The target was the endoribonuclease YoeB, the toxin of a bacterial toxin–antitoxin pair. The site was one face of a helix near its N-terminus, together with the strand just before it, and the binder was a nanobody.

Target sequence: MNRTLTFTDTGWTDYLYWRHTDPATLRKVNRLIDEIRRHGNARGLGSPEPLRRNLSGWWSRRIDHEHRIVYRTDNDTVTVIAC

Starting nanobody: DVQLVESGGGLVQPGGSLRLSCAASGDIFSISSIGWYRQAPGKQRELVATIINGRRIIYADSVKGRFTISRDNAKNTVYLQMNSLRPEDTAVYYCNAFTKDDYSTMYDYWGQGTLVTVSS

This is the structural model for those sequences.
């Protein structure tokens, strides 16, 4: 049903950056995370796109025109590597 | 739980300096960021400086070059060195710690605040 949330060190540092500097962007990030936890890689808000080459198996969604969240899900977890 | 105790506030003349301290205790290994916010009367609380994951430092633009945040890991204490103080720096300064548990549940902890008054 809802996946547990995990961050890599890089993803967590990016999350904290938004938390301290731009609460509006953090709210958008949290909305996307909720979508990913519920719907997995390919469905939901933010125009989900699979990544290629050295990031094959990972996905991105648009936070705004300049920023994206990079993530991967399995049955039990969401892992955020960047936002 | 995390407990934060601030000290070092006071009255100082413009151009002067103060050093604030924040001693952290409790579940200190859960702390992902620790730093300082401030709130002037009638205004919203604003970031001053914070240390993220023990290495990345963020300063508000208004204090860059004048304030320095540092951490003494042996004492679990974070310092804010405030130089070239201005009347607009007058505020209650709060220590803030942001934590995350193994399930990514997130918590904010705040100290009681310490008053800094910059006045001639």
């Amino acid at each position: 049903m809802n996946r547990t949330l995990t961050f890599t060190d890089t993803g967590w540092t990016d999350y904290l950056y938004w938390r301290h500097t731009d609460p509006a962007t953090l709210r958008k990030v949290n909305r996307l995370i909720d979508e990913i936890r519920r719907h997995g890689n390919a469905r939901g808000l933010g125009s989900p796109e699979p990544l290629r080459r050295n990031l094959s198996g990972w996905w991105s969604r648009r936070i705004d025109h300049e920023h994206r969240i990079v993530y991967r899900t399995d049955n039990d977890t969401v892992t955020v590597i960047a936002c | 739980d995390v407990q934060l105790v601030e000290s070092g506030g006071g009255l100082v003349q413009p151009g002067g300096s103060l050093r604030l301290s924040c001693a952290a205790s409790g579940d200190i290994f859960s702390i992902s960021s620790i730093g300082w916010y401030r709130q002037a009367p009638g205004k919203q609380r604003e970031l001053v400086a914070t240390i993220i994951n023990g290495r990345r430092i963020i300063y508000a633009d208004s204090v860059k070059g004048r304030f320095t945040i540092s951490r003494d890991n042996a004492k679990n204490t974070v310092y804010l060195q405030m130089n070239s103080l201005r009347p607009e720096d007058t505020a209650v300064y709060y220590c803030n710690a942001f934590t995350k548990d193994d399930y990514s549940t997130m918590y904010d902890y705040w100290g009681q605040g310490t008053l800094v008054t910059v006045s001639s």

All structures and outcomes here were computed by a predictive model, and none was measured. Numbering runs sequentially along each chain, without an antibody scheme. Residues discussed with numbers of 32 or above belong to the binder, and the rest to the target. Each candidate was built on, and compared with, the best design so far, called the parent.

The first candidate changed M to Q at position 106 in CDR3, where methionine lay against the target's F7, W12 and Y15. It was predicted to bind worse. Glutamine kept only W12, and S104 stopped packing against L5. In this parent, the polar amide apparently gained nothing to offset the lost aromatic contacts.

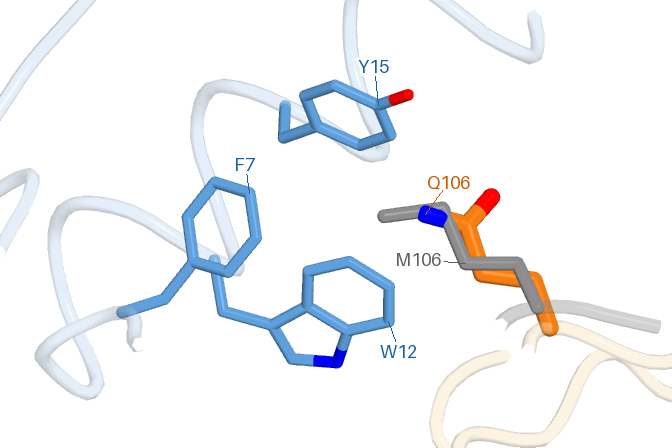
M to Q at position 106 near the target's F7, W12 and Y15, with the old side chain gray, the new one orange and target residues blue. Only one of the repeated predictions is pictured each time, with dashes for its possible hydrogen bonds; a bond that most other predictions lack is treated as absent in the text.

Next came F to R at position 98, replacing a CDR3 ring that rested on W12, L16 and R19. This ranked far lower, and the model could not place the binder confidently. A positive charge was probably unwelcome beside hydrophobic side chains and the target's own R19.

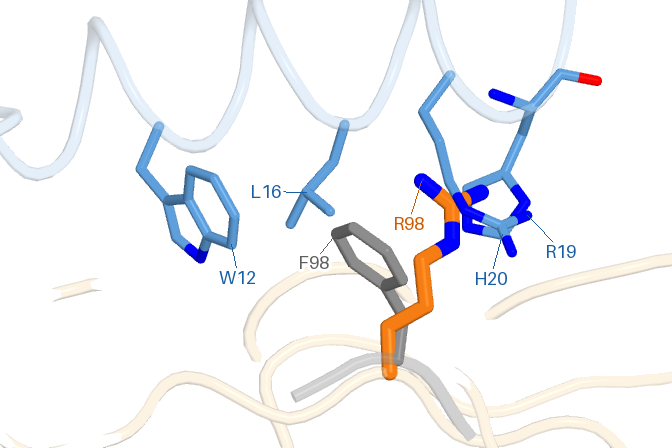
F to R at position 98, laid onto the parent's pose, with target W12, L16, R19 and H20.

In CDR2, I to D at position 52 was paired with I to P at position 58. I52 had touched T13, L16 and H20, and I58 had touched Y17 and T21. The pair was predicted to be very harmful, leaving no reliable pose. Either a carboxylate against L16 or a proline distorting the binder's strand could have been responsible.

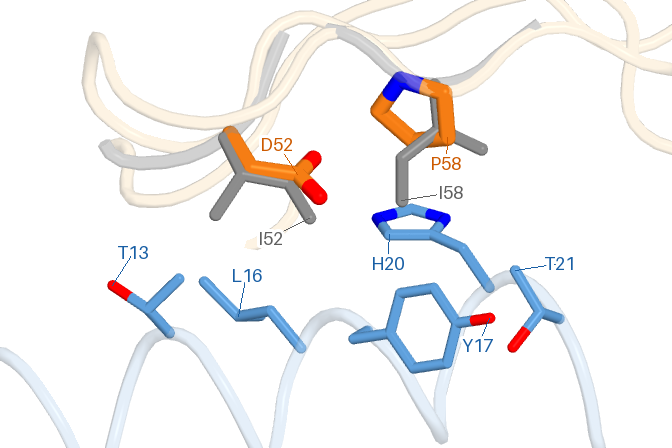
I to D at position 52 and I to P at position 58, laid onto the parent's pose, with target T13, L16, Y17, H20 and T21.

S to H at position 32 replaced a CDR1 serine that hydrogen-bonded to W12 and packed against it. The modelled interaction got weaker. Histidine preserved both contacts, but I52 lost T13, so the larger ring may have nudged the binder off the helix.

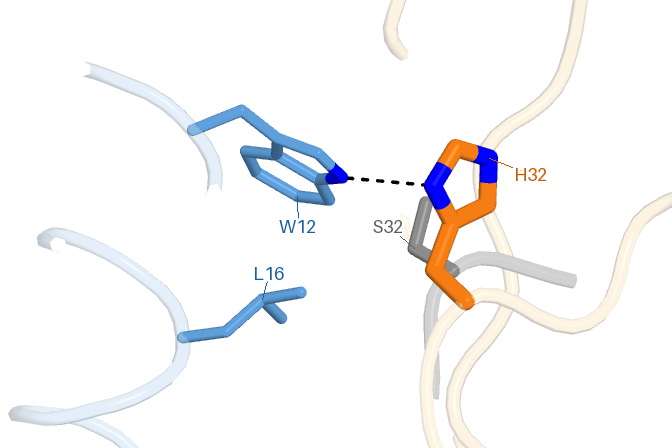
S to H at position 32, with target W12 and L16.

Another candidate combined S to F at position 32 with S to L at position 33. These serines had donated or accepted hydrogen bonds at W12 and H20, respectively. Predicted binding was much worse, and no dependable pose emerged. Both substitutions removed a hydroxyl and added bulk, probably where space was tight.

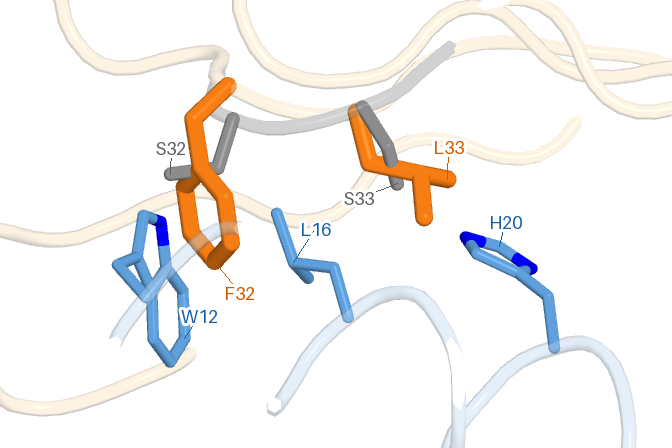
S to F at position 32 and S to L at position 33, laid onto the parent's pose, with target W12, L16 and H20.

S to I at position 32 was then tried with M to Y at position 106, altering both the serine bonded to W12 and the methionine against F7, W12 and Y15. The candidate ranked far lower. Its placement was uncertain, and crowding around W12 from either substitution was a plausible cause.

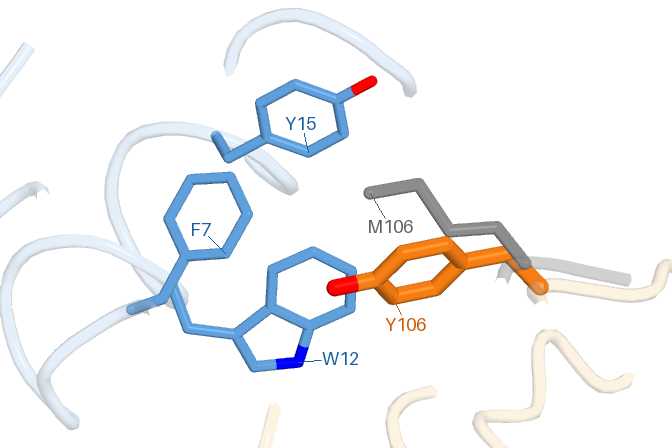
M to Y at position 106, with target F7, W12 and Y15.

S to Y at position 104 replaced a CDR3 serine that touched L5 and hydrogen-bonded to its backbone. The substitution was predicted to be helpful, and this design became the parent. Tyrosine spread across L5, T6, F7 and W12 and made a hydrogen bond to the backbone of F7, while M106 gave up its F7 contact. The ring likely helped by covering strand and helix together, beyond serine's reach.

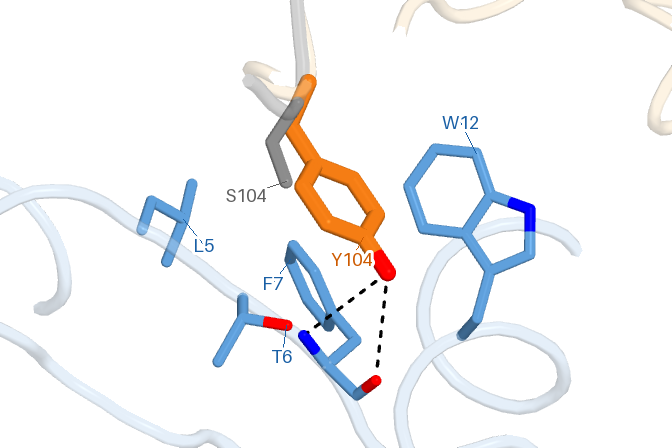
S to Y at position 104, with target L5, T6, F7 and W12.

I to V at position 52 came with Y to R at position 103. The isoleucine had contacted T13, L16 and H20, while the tyrosine only grazed L5. Together they were predicted to be harmless but no help, so the parent stayed. Valine held T13 and L16 without H20, and arginine found no lasting partner. The lost contacts seemed peripheral.

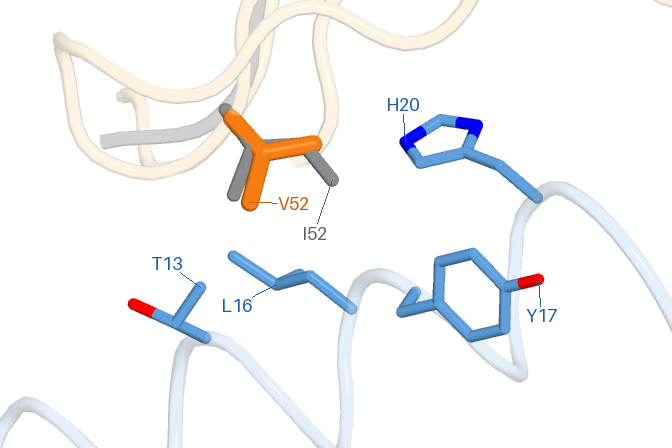
I to V at position 52, with target T13, L16, Y17 and H20.

S to T at position 32 was combined with Y to V at position 104. In this parent, S32 touched L16 as well as W12, and Y104 spanned L5, T6, F7 and W12. The modelled interaction weakened. Threonine kept its W12 bond but lost L16, while valine lost T6 and the bond to the F7 backbone. Elsewhere, R56 gained T13 and S33 stopped packing on H20. Reduced coverage of the strand may have mattered, though neither substitution was tested alone.

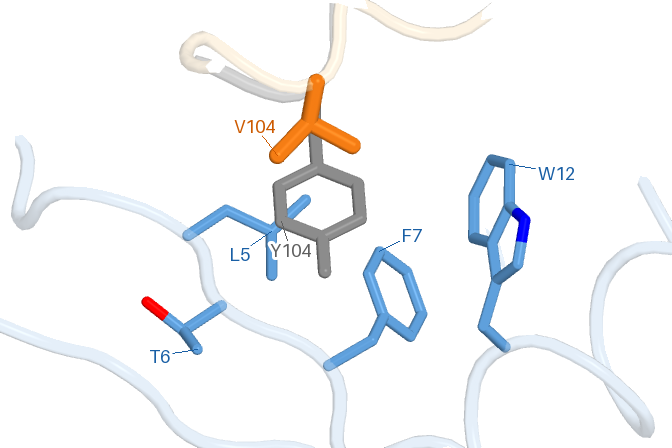
Y to V at position 104, with target L5, T6, F7 and W12.

The next pair was I to L at position 52, a contact for T13, L16 and H20, and Y to F at position 104, the ring over the strand and W12. The ranking was essentially unchanged, and the parent was retained. Leucine traded H20 for Y17, R56 gained T13, and I58 lost T21. Phenylalanine kept T6, F7 and W12 without L5 or the backbone bond, suggesting that the ring mattered more than the hydroxyl.

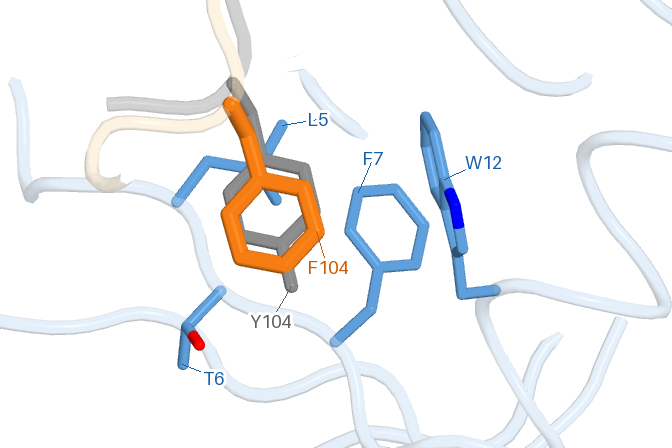
Y to F at position 104, with target L5, T6, F7 and W12.

Y to R at position 104 and M to R at position 106 replaced the tyrosine covering L5, T6, F7 and W12 and the methionine against W12 and Y15. This candidate was predicted to bind far worse. Neither arginine settled against the target, and S32 lost L16. The largely aromatic patch probably offered too little to compensate for burying positive charges.

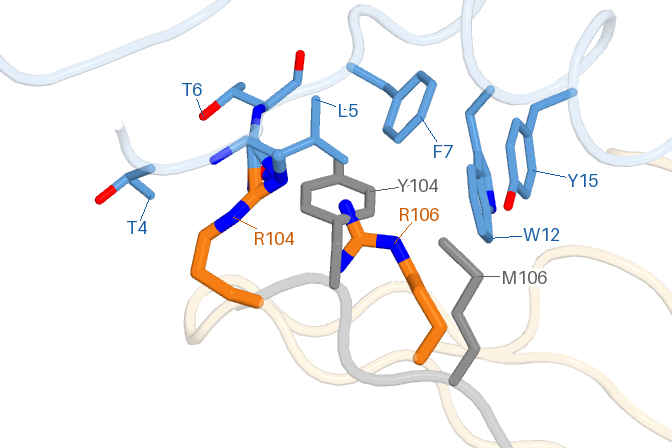
Y to R at position 104 and M to R at position 106, with target T4, L5, T6, F7, W12 and Y15.

S to T at position 33 altered a serine that packed on H20 and hydrogen-bonded to it. The predicted effect was neutral, and the substitution was not kept. Threonine preserved the bond and reached L16, while I52 lost H20, so gain and loss may have cancelled.

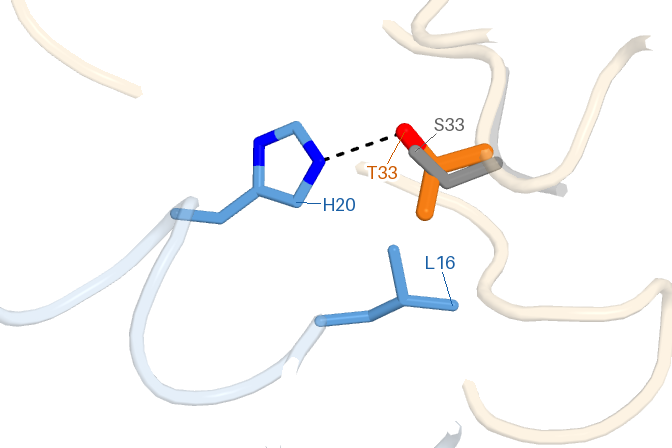
S to T at position 33, with target L16 and H20.

N to L at position 53 was made alongside F to V at position 98. The CDR2 asparagine had hydrogen-bonded to T13, and the phenylalanine had lain on W12, L16 and R19. The modelled interaction got stronger, and both were carried forward. Leucine packed against D9 and W12, whereas valine merely brushed L16, R19 and H20. R56 gained T13 and a salt bridge to D14, M106 reached R19, and S32 lost L16. New hydrophobic contact with W12 or a slight reseating of the binder could explain the gain, but the substitutions could not be credited separately.

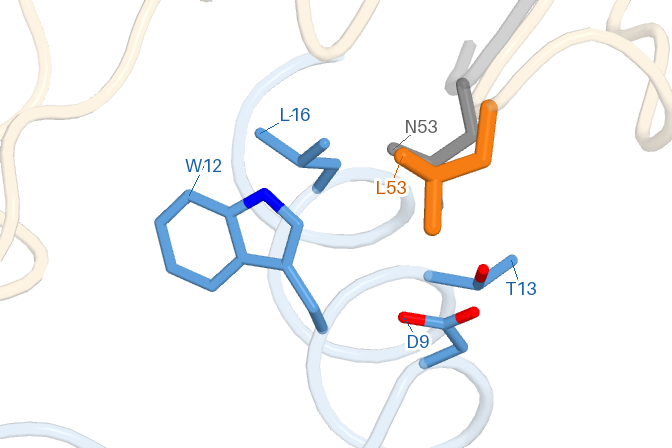
N to L at position 53, with target D9, W12, T13 and L16.

R to K at position 56 was paired with M to Q at position 106. The CDR2 arginine had touched T13 and Y17 and formed the D14 salt bridge, and the methionine had contacted W12, Y15 and R19. The candidate ranked higher and became the parent. Lysine kept only T13, but glutamine packed on W12 and Y15 and hydrogen-bonded to Y15 and R19. V98 settled against R19, and I52 lost H20. The same glutamine had been predicted to be harmful in the starting design. Here Y104 already covered F7, and the smaller V98 may have opened a route to R19, although a contribution from lysine could not be excluded.

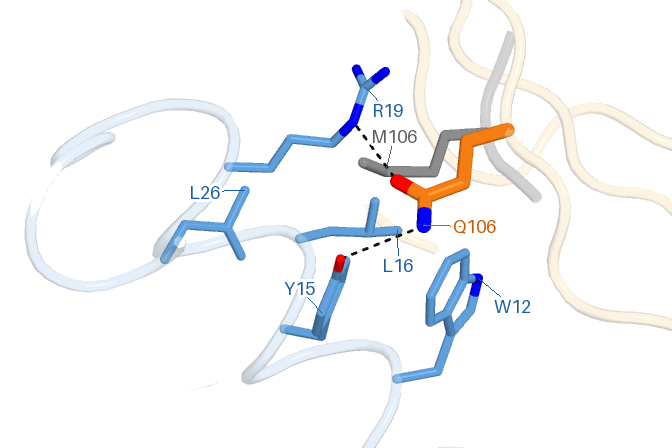
M to Q at position 106, with target W12, Y15, L16, R19 and L26.

V to F at position 98, where valine touched R19, was combined with Y to G at position 104, where tyrosine covered L5, T6, F7 and W12. Predicted binding fell sharply. Phenylalanine regained W12, L16 and R19, but glycine made no stable contact and Q106 lost its bond to R19. Removing the ring at position 104 was the likelier cause, with crowding of Q106 possibly adding to it.

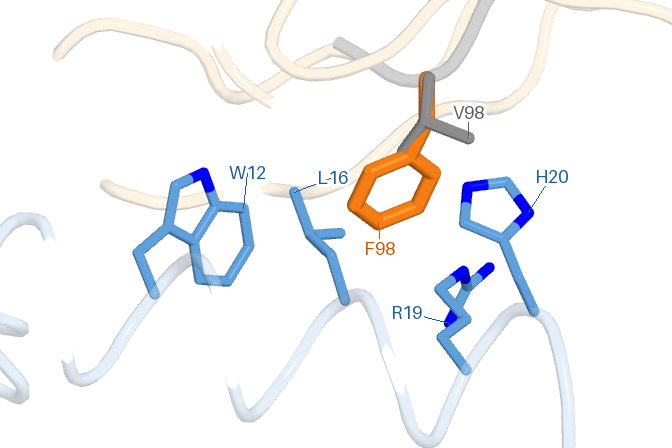
V to F at position 98, with target W12, L16, R19 and H20.

D to E at position 108 lengthened a CDR3 side chain that formed a salt bridge with R19. The candidate ranked about level with the parent, which was kept. Glutamate made the same bridge, so charge appeared to matter more than length.

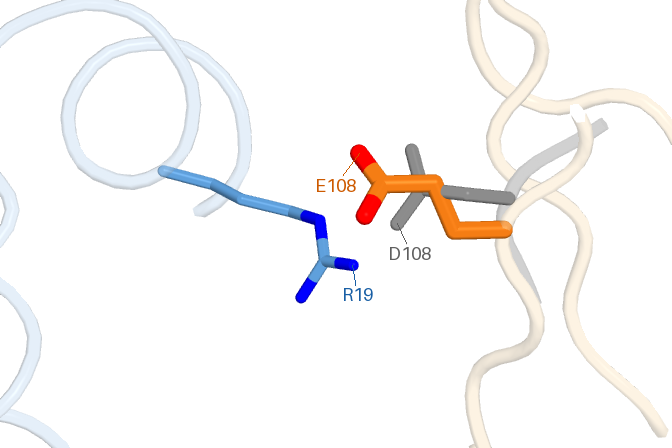
D to E at position 108, with target R19.

The best design overall carried L53, K56, V98, Y104 and Q106. It ranked far higher than the start, though its predicted interface was only moderately confident.

Final nanobody: DVQLVESGGGLVQPGGSLRLSCAASGDIFSISSIGWYRQAPGKQRELVATIILGRKIIYADSVKGRFTISRDNAKNTVYLQMNSLRPEDTAVYYCNAVTKDDYYTQYDYWGQGTLVTVSS

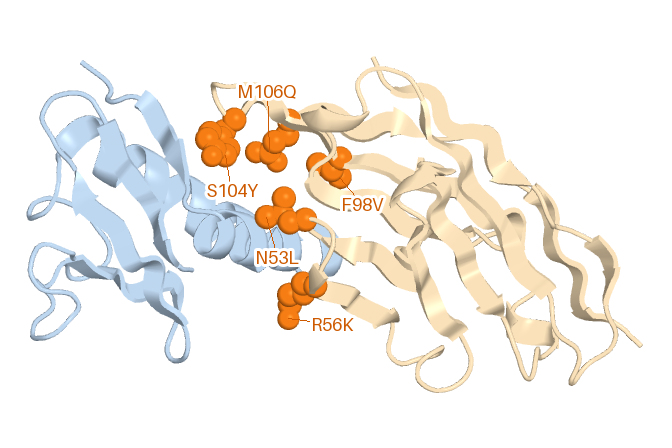
The whole final complex, with the target pale blue, the binder pale orange and side chains that differ from the start as orange spheres.

Against this target, the predictions favored surrounding W12 and extending onto the neighbouring strand. The clearest preference was for an aromatic ring at position 104, either tyrosine or, in one paired test, phenylalanine. Along the helix, they favored aliphatic residues at position 52 against T13 and L16, with leucine at 53 and valine at 98 supported as a pair. H20 was held by a small hydroxyl residue at 33 and by framework Y37, L47 and T50, while I58 covered Y17 and T21. R19 was matched by an acid at 108 and by glutamine at 106, which was favored only once other positions had changed and alongside K56.

The predictions argued against anything larger than serine at 32, arginine at 98, and losing the ring at 104. They also disfavored arginines at both 104 and 106, and aspartate at 52 combined with proline at 58.